Substitutions in a minibinder against a RelE/ParE family toxin

The target is a bacterial RelE/ParE family toxin from a type II toxin-antitoxin system.

Target sequence: MTYQIEYTESAIDDIAYFKKYERVLIVTAIEEQLTYEPIREVRNRKPMGANALARWEVRVGKYRIFYDVEVLDRVVLIKAVGWKAHNTLYIRGKEYPL

Starting minibinder, 88 residues: METEEQRRARAKRDLVGAIIRDGVKLPREGLDLELVEAGINFANDGDPASGEILYRYFYRNYEAARILTKEEVLELIKRNMAIFFGRQ

The predicted pose of the binder on its target:
């Protein structure tokens, strides 16, 4: 069973901040990793705690992708995309407090 | 009951997802090279002929594109294909 992947407008703006090769890498990873088992906990894909950007996070190198899952509708909603440096999350170049 | 505003908002999200998914898959699979070229030309130059090719493709393949106006569909195509095909 596959999931349909949707993006919020904010997530699209987050992705647009990256260079072309980064945007392709990020979206390819989203398509490859979240279409089949978006809620399966593995090394690079974990549920988020309270007050997080989304219910789930997937890590791709330095990049961080935050998403919610609607299991009954089989939808993955991409909420935010950023990167980590020195244990700090950045979204569109701004530090985001977690 | 879903309002017309809610129906249109859902259609926009569905279409954005479809544009991004096809933008990833088409170049990788080597299929529809003419469609990929149209994506490049429309994203970068706004070429009207390329826009028509892309509009017809999405209109044929996705209900979301049939719900929205042609102007809305073309704007979403241009903006989201720039993610993959933009020069920057």
């Amino acid at each position: 069973m596959t999931y349909q992947i949707e993006y919020t407008e904010s997530a699209i703006d987050d992705i647009a901040y990256f260079k072309k090769y980064e945007r392709v890498l990020i979206v390819t990873a989203i398509e490859e990793q979240l279409t089949y088992e978006p809620i399966r906990e593995v090394r690079n894909r974990k549920p988020m705690g309270a007050n997080a950007l989304a219910r789930w996070e997937v890590r791709v190198g330095k990049y961080r992708i935050f998403y919610d899952v609607e299991v009954l509708d089989r939808v993955v909603l991409i909420k935010a995309v950023g990167w980590k440096a020195h244990n700090t999350l950045y979204i569109r170049g701004k530090e985001y407090p977690l | 009951m879903e309002t017309e505003e809610q129906r249109r908002a859902r259609a926009k999200r569905d279409l954005v997802g479809a544009i991004i998914r096809d933008g990833v898959k088409l170049p990788r699979e080597g299929l529809d090279l003419e469609l990929v070229e149209a994506g490049i030309n429309f994203a970068n130059d706004g070429d009207p002929a390329s826009g028509e090719i892309l509009y017809r493709y999405f209109y044929r393949n996705y209900e979301a594109a049939r719900i929205l106006t042609k102007e809305e569909v073309l704007e979403l195509i241009k903006r989201n294909m720039a993610i993959f095909f933009g020069r920057q």

The site on the target combines strand residues Gln4 to Tyr7 and Leu77 with a helical surface that includes Ile12, Ala16, Arg23, Val24, Val27 and Glu31. All structures here are computed, and each substitution's effect is inferred from the predicted interface rather than measured. Each round alters the parent sequence, meaning the best binder so far, and a substitution is carried forward only where stated.

1. Q: Binder Ile83, in helix 5, rests against target Ile12 and Arg23, with a backbone hydrogen bond to the latter. What does I83W do? A: Predicted binding is about the same. Tryptophan adds contacts with target Ile15 and Ala16, and binder Phe84 reaches target Arg23, but binder Gln88 loses its backbone hydrogen bond to that arginine. The gains and the loss may cancel.

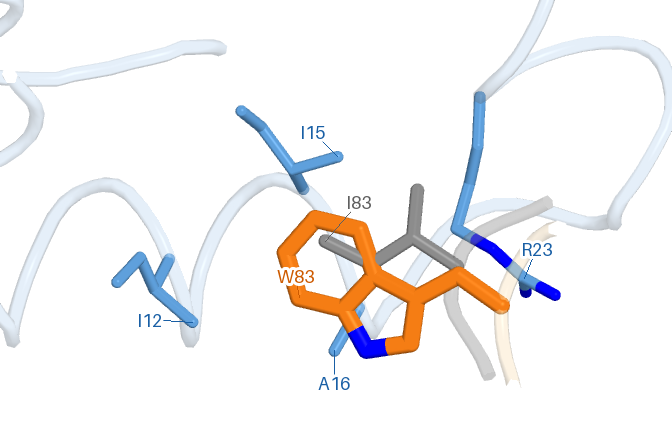
I83W beside target Ile12, Ile15, Ala16 and Arg23, with the old side chain gray, the new one orange and target residues blue. The close-ups each come from a single predicted structure, whose polar contacts are dashed; the description keeps to bonds found in a majority of the models.

2. Q: Binder Phe84 covers target Val24 and Val27. How does F84K fare? A: It is expected to hurt. The binder has no reliable placement, probably because a charged lysine makes a poor cover for two nonpolar valines.

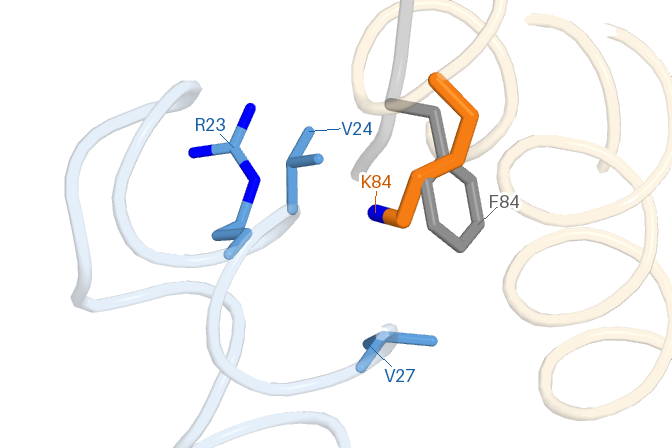
F84K with target Arg23, Val24 and Val27.

3. Q: In helix 1, binder Arg13 forms a salt bridge with target Glu6. What follows from R13H? A: The variant is predicted to bind worse, and its position on the target is uncertain. Histidine, shorter and mostly neutral, likely cannot match arginine's reach to the strand.

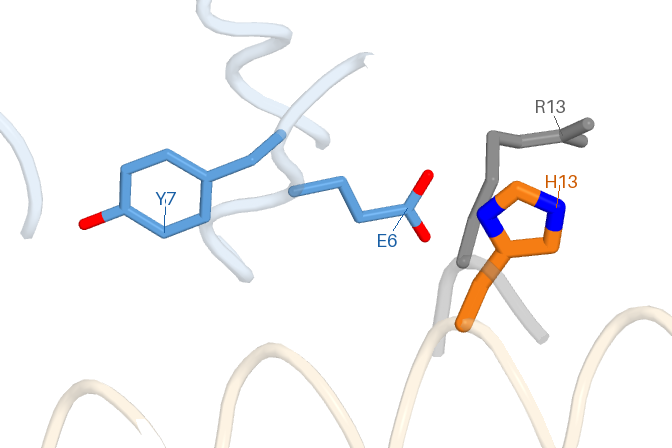
R13H with target Glu6 and Tyr7.

4. Q: Binder Arg28, in helix 1, only grazes target Thr28 and Glu32. What is the effect of R28Y? A: It is predicted to destabilize the complex. No dependable arrangement emerges, so the cause is unclear, though a positive charge near target Glu32 may matter.

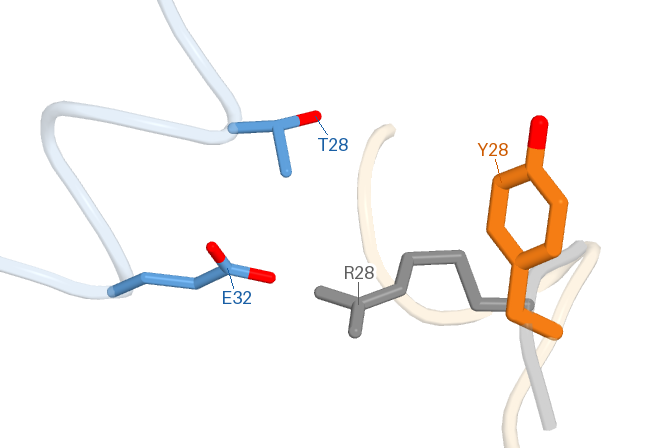
R28Y laid onto the parent's pose, with target Thr28 and Glu32.

5. Q: Binder Gly17, in helix 1, lies just within reach of target Ile5 and Tyr7. What happens with G17Y? A: The substitution is predicted to impair binding and leaves the docking unresolved. The helix may pass too close to the target strand to admit a ring.

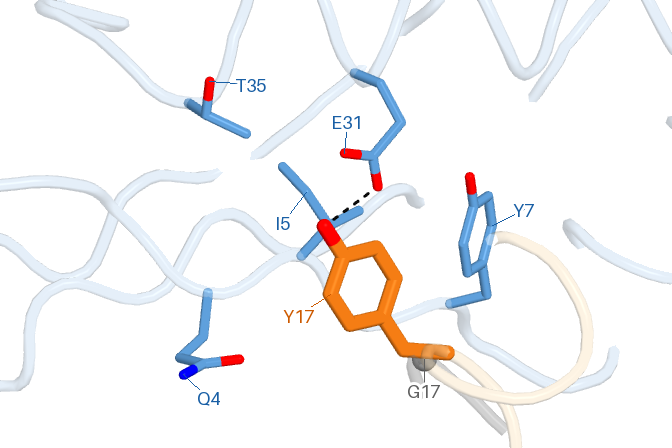
G17Y with target Gln4, Ile5, Tyr7, Glu31 and Thr35.

6. Q: Binder Ile83 contacts target Ile12 and Arg23. What does moving its side-chain branch, with I83L, do? A: The variant is predicted to bind far better and becomes the parent sequence. Leucine trades target Ile12 for Ala16 and keeps both interactions with target Arg23, which binder Phe84 now also touches. Leucine's shape may fit this hollow better, and it generally suits a helix better than isoleucine does.

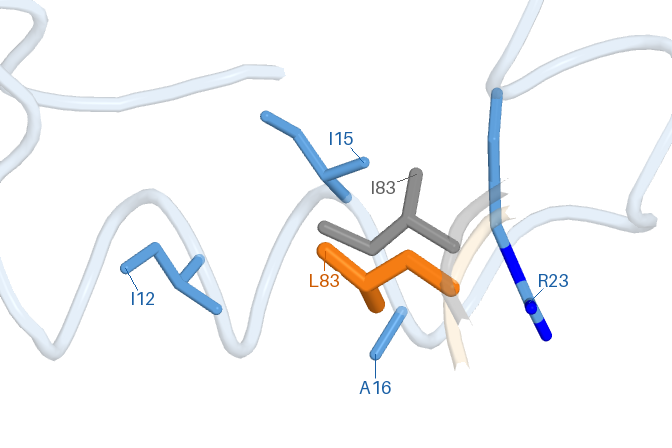
I83L with target Ile12, Ile15, Ala16 and Arg23.

7. Q: Binder Arg21, in helix 1, leans on target Glu31. How does R21L compare? A: It is expected to hurt. Leucine still touches that glutamate, but an acidic neighbor presumably prefers a positive, polar partner to a hydrocarbon.

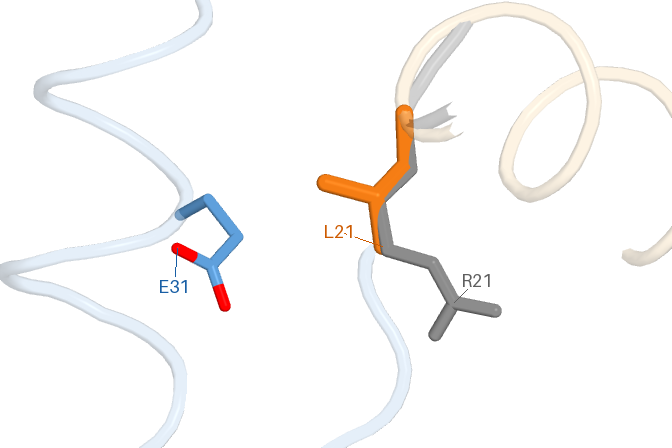
R21L with target Glu31.

8. Q: Binder Gln88, in the terminal loop, now only brushes target Arg23. What comes of Q88W? A: This variant is predicted to bind worse. Tryptophan finds no lasting contact, although binder Phe85 gains a backbone hydrogen bond to target Lys20. These contacts do not readily explain the decline.

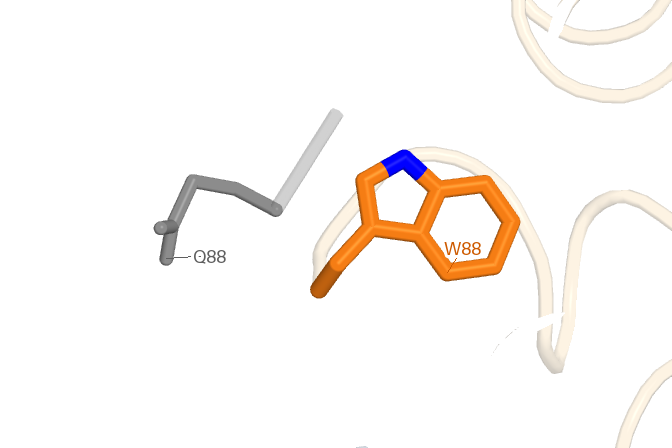
Q88W with the old binder laid onto the new pose and no target residue near enough to draw.

9. Q: Binder Glu4, early in helix 1, has no consistent contact with the target. Does reversing its charge with E4R matter? A: Predicted binding is essentially unchanged. Arginine finds no partner either, as fits a position outside the interface.

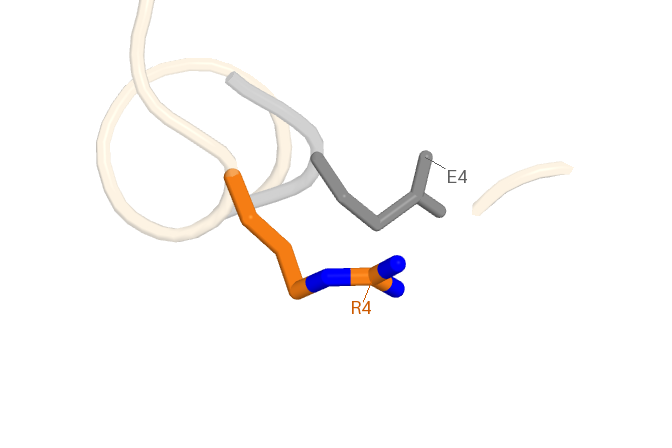
E4R, with no target residue near enough to draw.

10. Q: Binder Asp14, in helix 1, sits close to target Glu6, which is also negative. What does D14P do? A: It is predicted to stabilize the complex and joins I83L in the parent sequence. Proline rests against target Glu6, while binder Arg13 loses its salt bridge to that residue and gains contact with target Leu77. Relief of charge repulsion is the likely benefit.

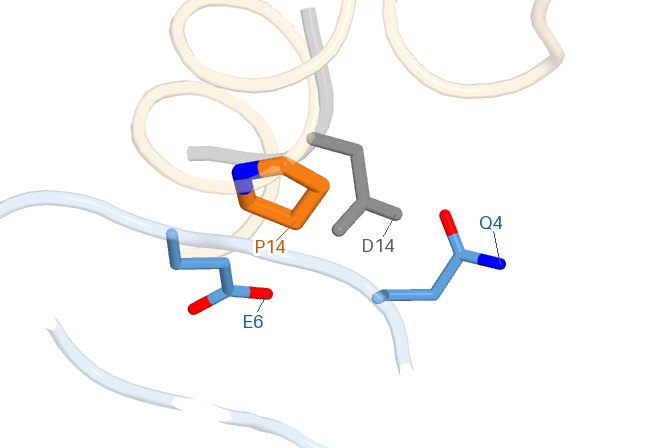
D14P with target Gln4 and Glu6.

11. Q: Binder Leu83 nestles against target Ala16 and Arg23. How does L83Q fare? A: It is predicted to impair binding severely. No trustworthy pose remains, which suggests that a polar amide is poorly tolerated in this largely nonpolar hollow.

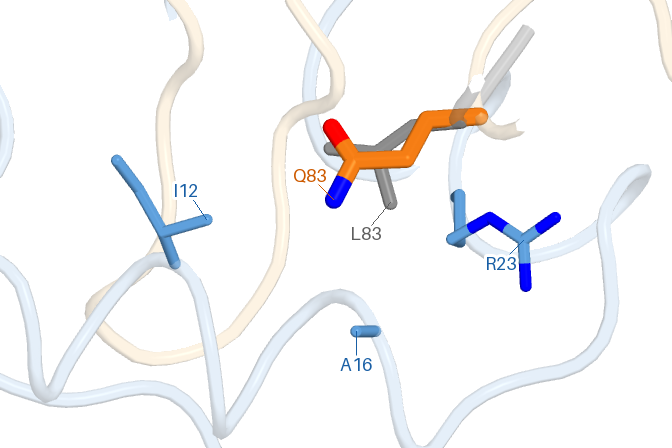
L83Q laid onto the parent's pose, with target Ile12, Ala16 and Arg23.

12. Q: L83E puts a negative charge where binder Leu83 meets target Ala16 and Arg23. What is the result? A: The variant is predicted to bind far worse and cannot be placed with confidence. The cost of burying a carboxylate probably outweighs any attraction to the arginine.

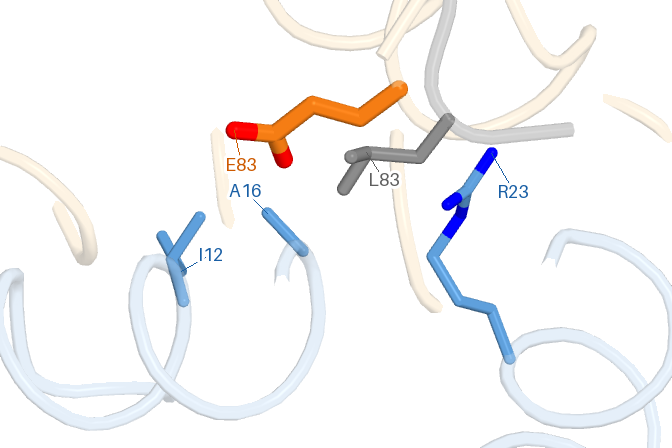
L83E laid onto the parent's pose, with target Ile12, Ala16 and Arg23.

13. Q: Binder Arg13 now lies across target Glu6 and Leu77. What happens with R13T? A: It is expected to hurt greatly, and the binding mode becomes uncertain. Threonine is uncharged and probably too short to span those strand residues.

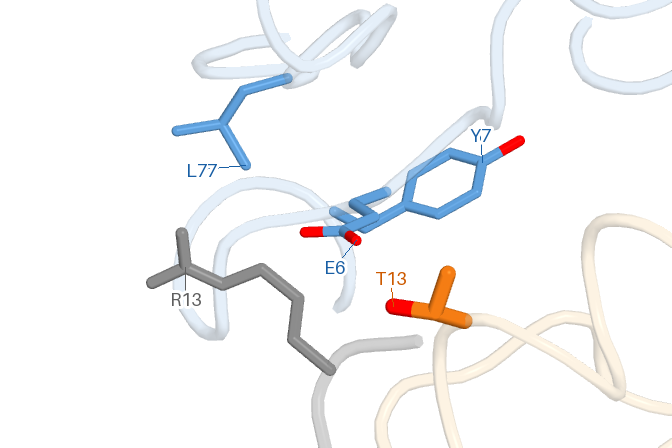
R13T laid onto the parent's pose, with target Glu6, Tyr7 and Leu77.

14. Q: L83V shortens the binder side chain that touches target Ala16 and Arg23 while keeping it nonpolar. How does it compare? A: It is predicted to destabilize the complex, though less than the polar replacements. Valine keeps the packing and backbone hydrogen bond with target Arg23 but loses target Ala16, apparently underfilling the hollow.

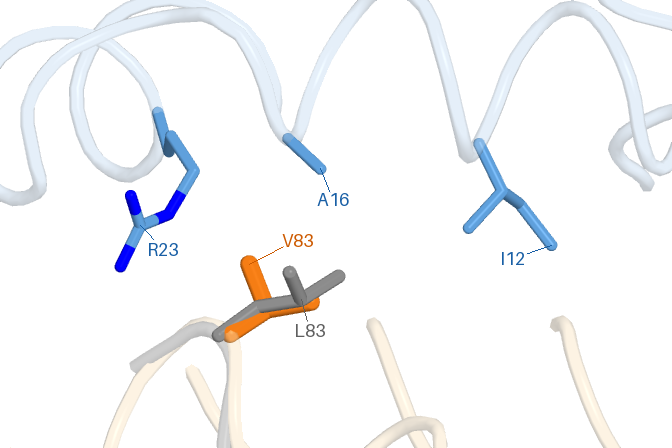
L83V with target Ile12, Ala16 and Arg23.

15. Q: Binder Pro14 rests against target Glu6. What does P14A change? A: Predicted binding holds about level, so proline stays. Alanine scarcely reaches the glutamate, and binder Arg13 regains its salt bridge there. This suggests that round 10 owes more to removing aspartate than to adding proline.

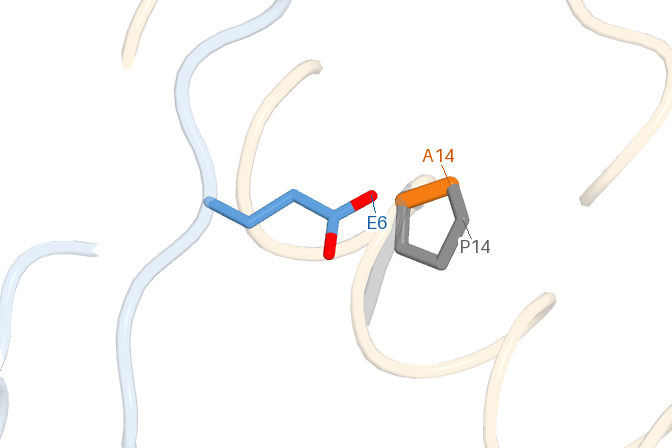
P14A with target Glu6.

16. Q: Binder Ile20, in helix 1, sits among target Tyr7, Ile12 and Val27. What is the effect of I20Y? A: It is predicted to destabilize the complex sharply. Tyrosine keeps those neighbors, binder Val16 reaches target Ile12, and binder Arg13 forms a salt bridge with target Glu6. The contacts alone do not explain the loss, but the larger ring may crowd the patch or bury its hydroxyl unpaired.

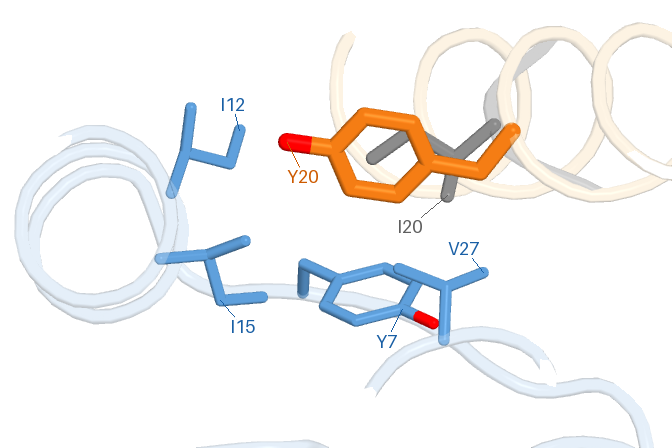
I20Y with target Tyr7, Ile12, Ile15 and Val27.

17. Q: Binder Arg13 touches target Glu6 and Leu77. How does R13K, which keeps the charge, fare? A: The variant is predicted to bind far worse. Lysine retains target Glu6 but misses target Leu77, and binder Leu83 loses its packing against target Arg23. Arginine's length and flat guanidinium group seem to matter beyond its charge.

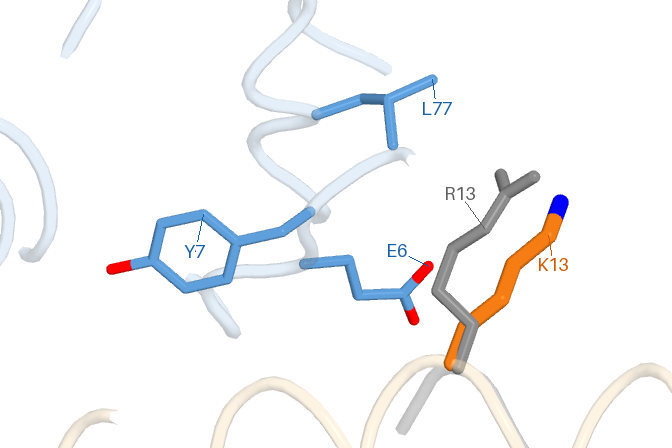
R13K with target Glu6, Tyr7 and Leu77.

18. Q: Binder Pro27, in helix 1, makes no persistent contact with the target. What does P27A do? A: It is predicted to improve binding and is carried forward. Alanine only skims target Val24, but binder Arg21 gains a hydrogen bond to target Gln4, and binder Val24 now meets target Val24. Removing proline may let the helix settle more evenly onto the site.

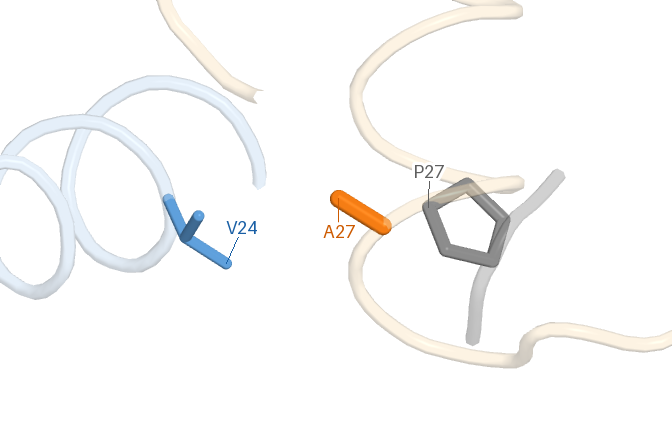
P27A with target Val24.

The best design overall carries D14P+P27A+I83L and is predicted to bind far better than the start, with a confidently modelled interface.

Final sequence: METEEQRRARAKRPLVGAIIRDGVKLAREGLDLELVEAGINFANDGDPASGEILYRYFYRNYEAARILTKEEVLELIKRNMALFFGRQ

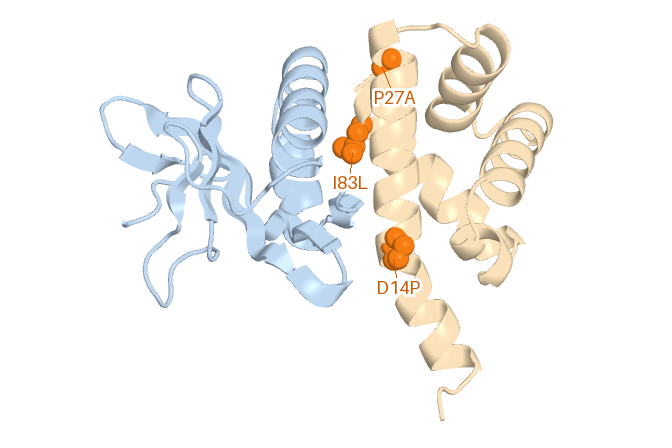
The final complex, with the target pale blue, the binder pale orange and the side chains changed by D14P+P27A+I83L as orange spheres.

The predictions favor a well-fitted nonpolar center built from binder helices 1 and 5. Leucine is the best residue tried at binder position 83, where it contacts target Ile12, Ala16 and Arg23 in the final complex. Binder Ile20, Val24 and Phe84 cover the adjoining surface around target Val27. Polar or smaller side chains at binder position 83 are disfavored, as are lysine at 84 and tyrosine at 17 or 20.

Around that center, the predictions favor arginine at binder positions 13, 21 and 28, near the target's glutamates, and even lysine is no substitute at 13. The final model also has a salt bridge from binder Arg79 to target Glu9 and a backbone hydrogen bond from binder Gly86 to target Lys20. Binder position 14 is best kept small and uncharged opposite target Glu6, alanine is preferred to proline at 27, and tryptophan at 88 is best avoided.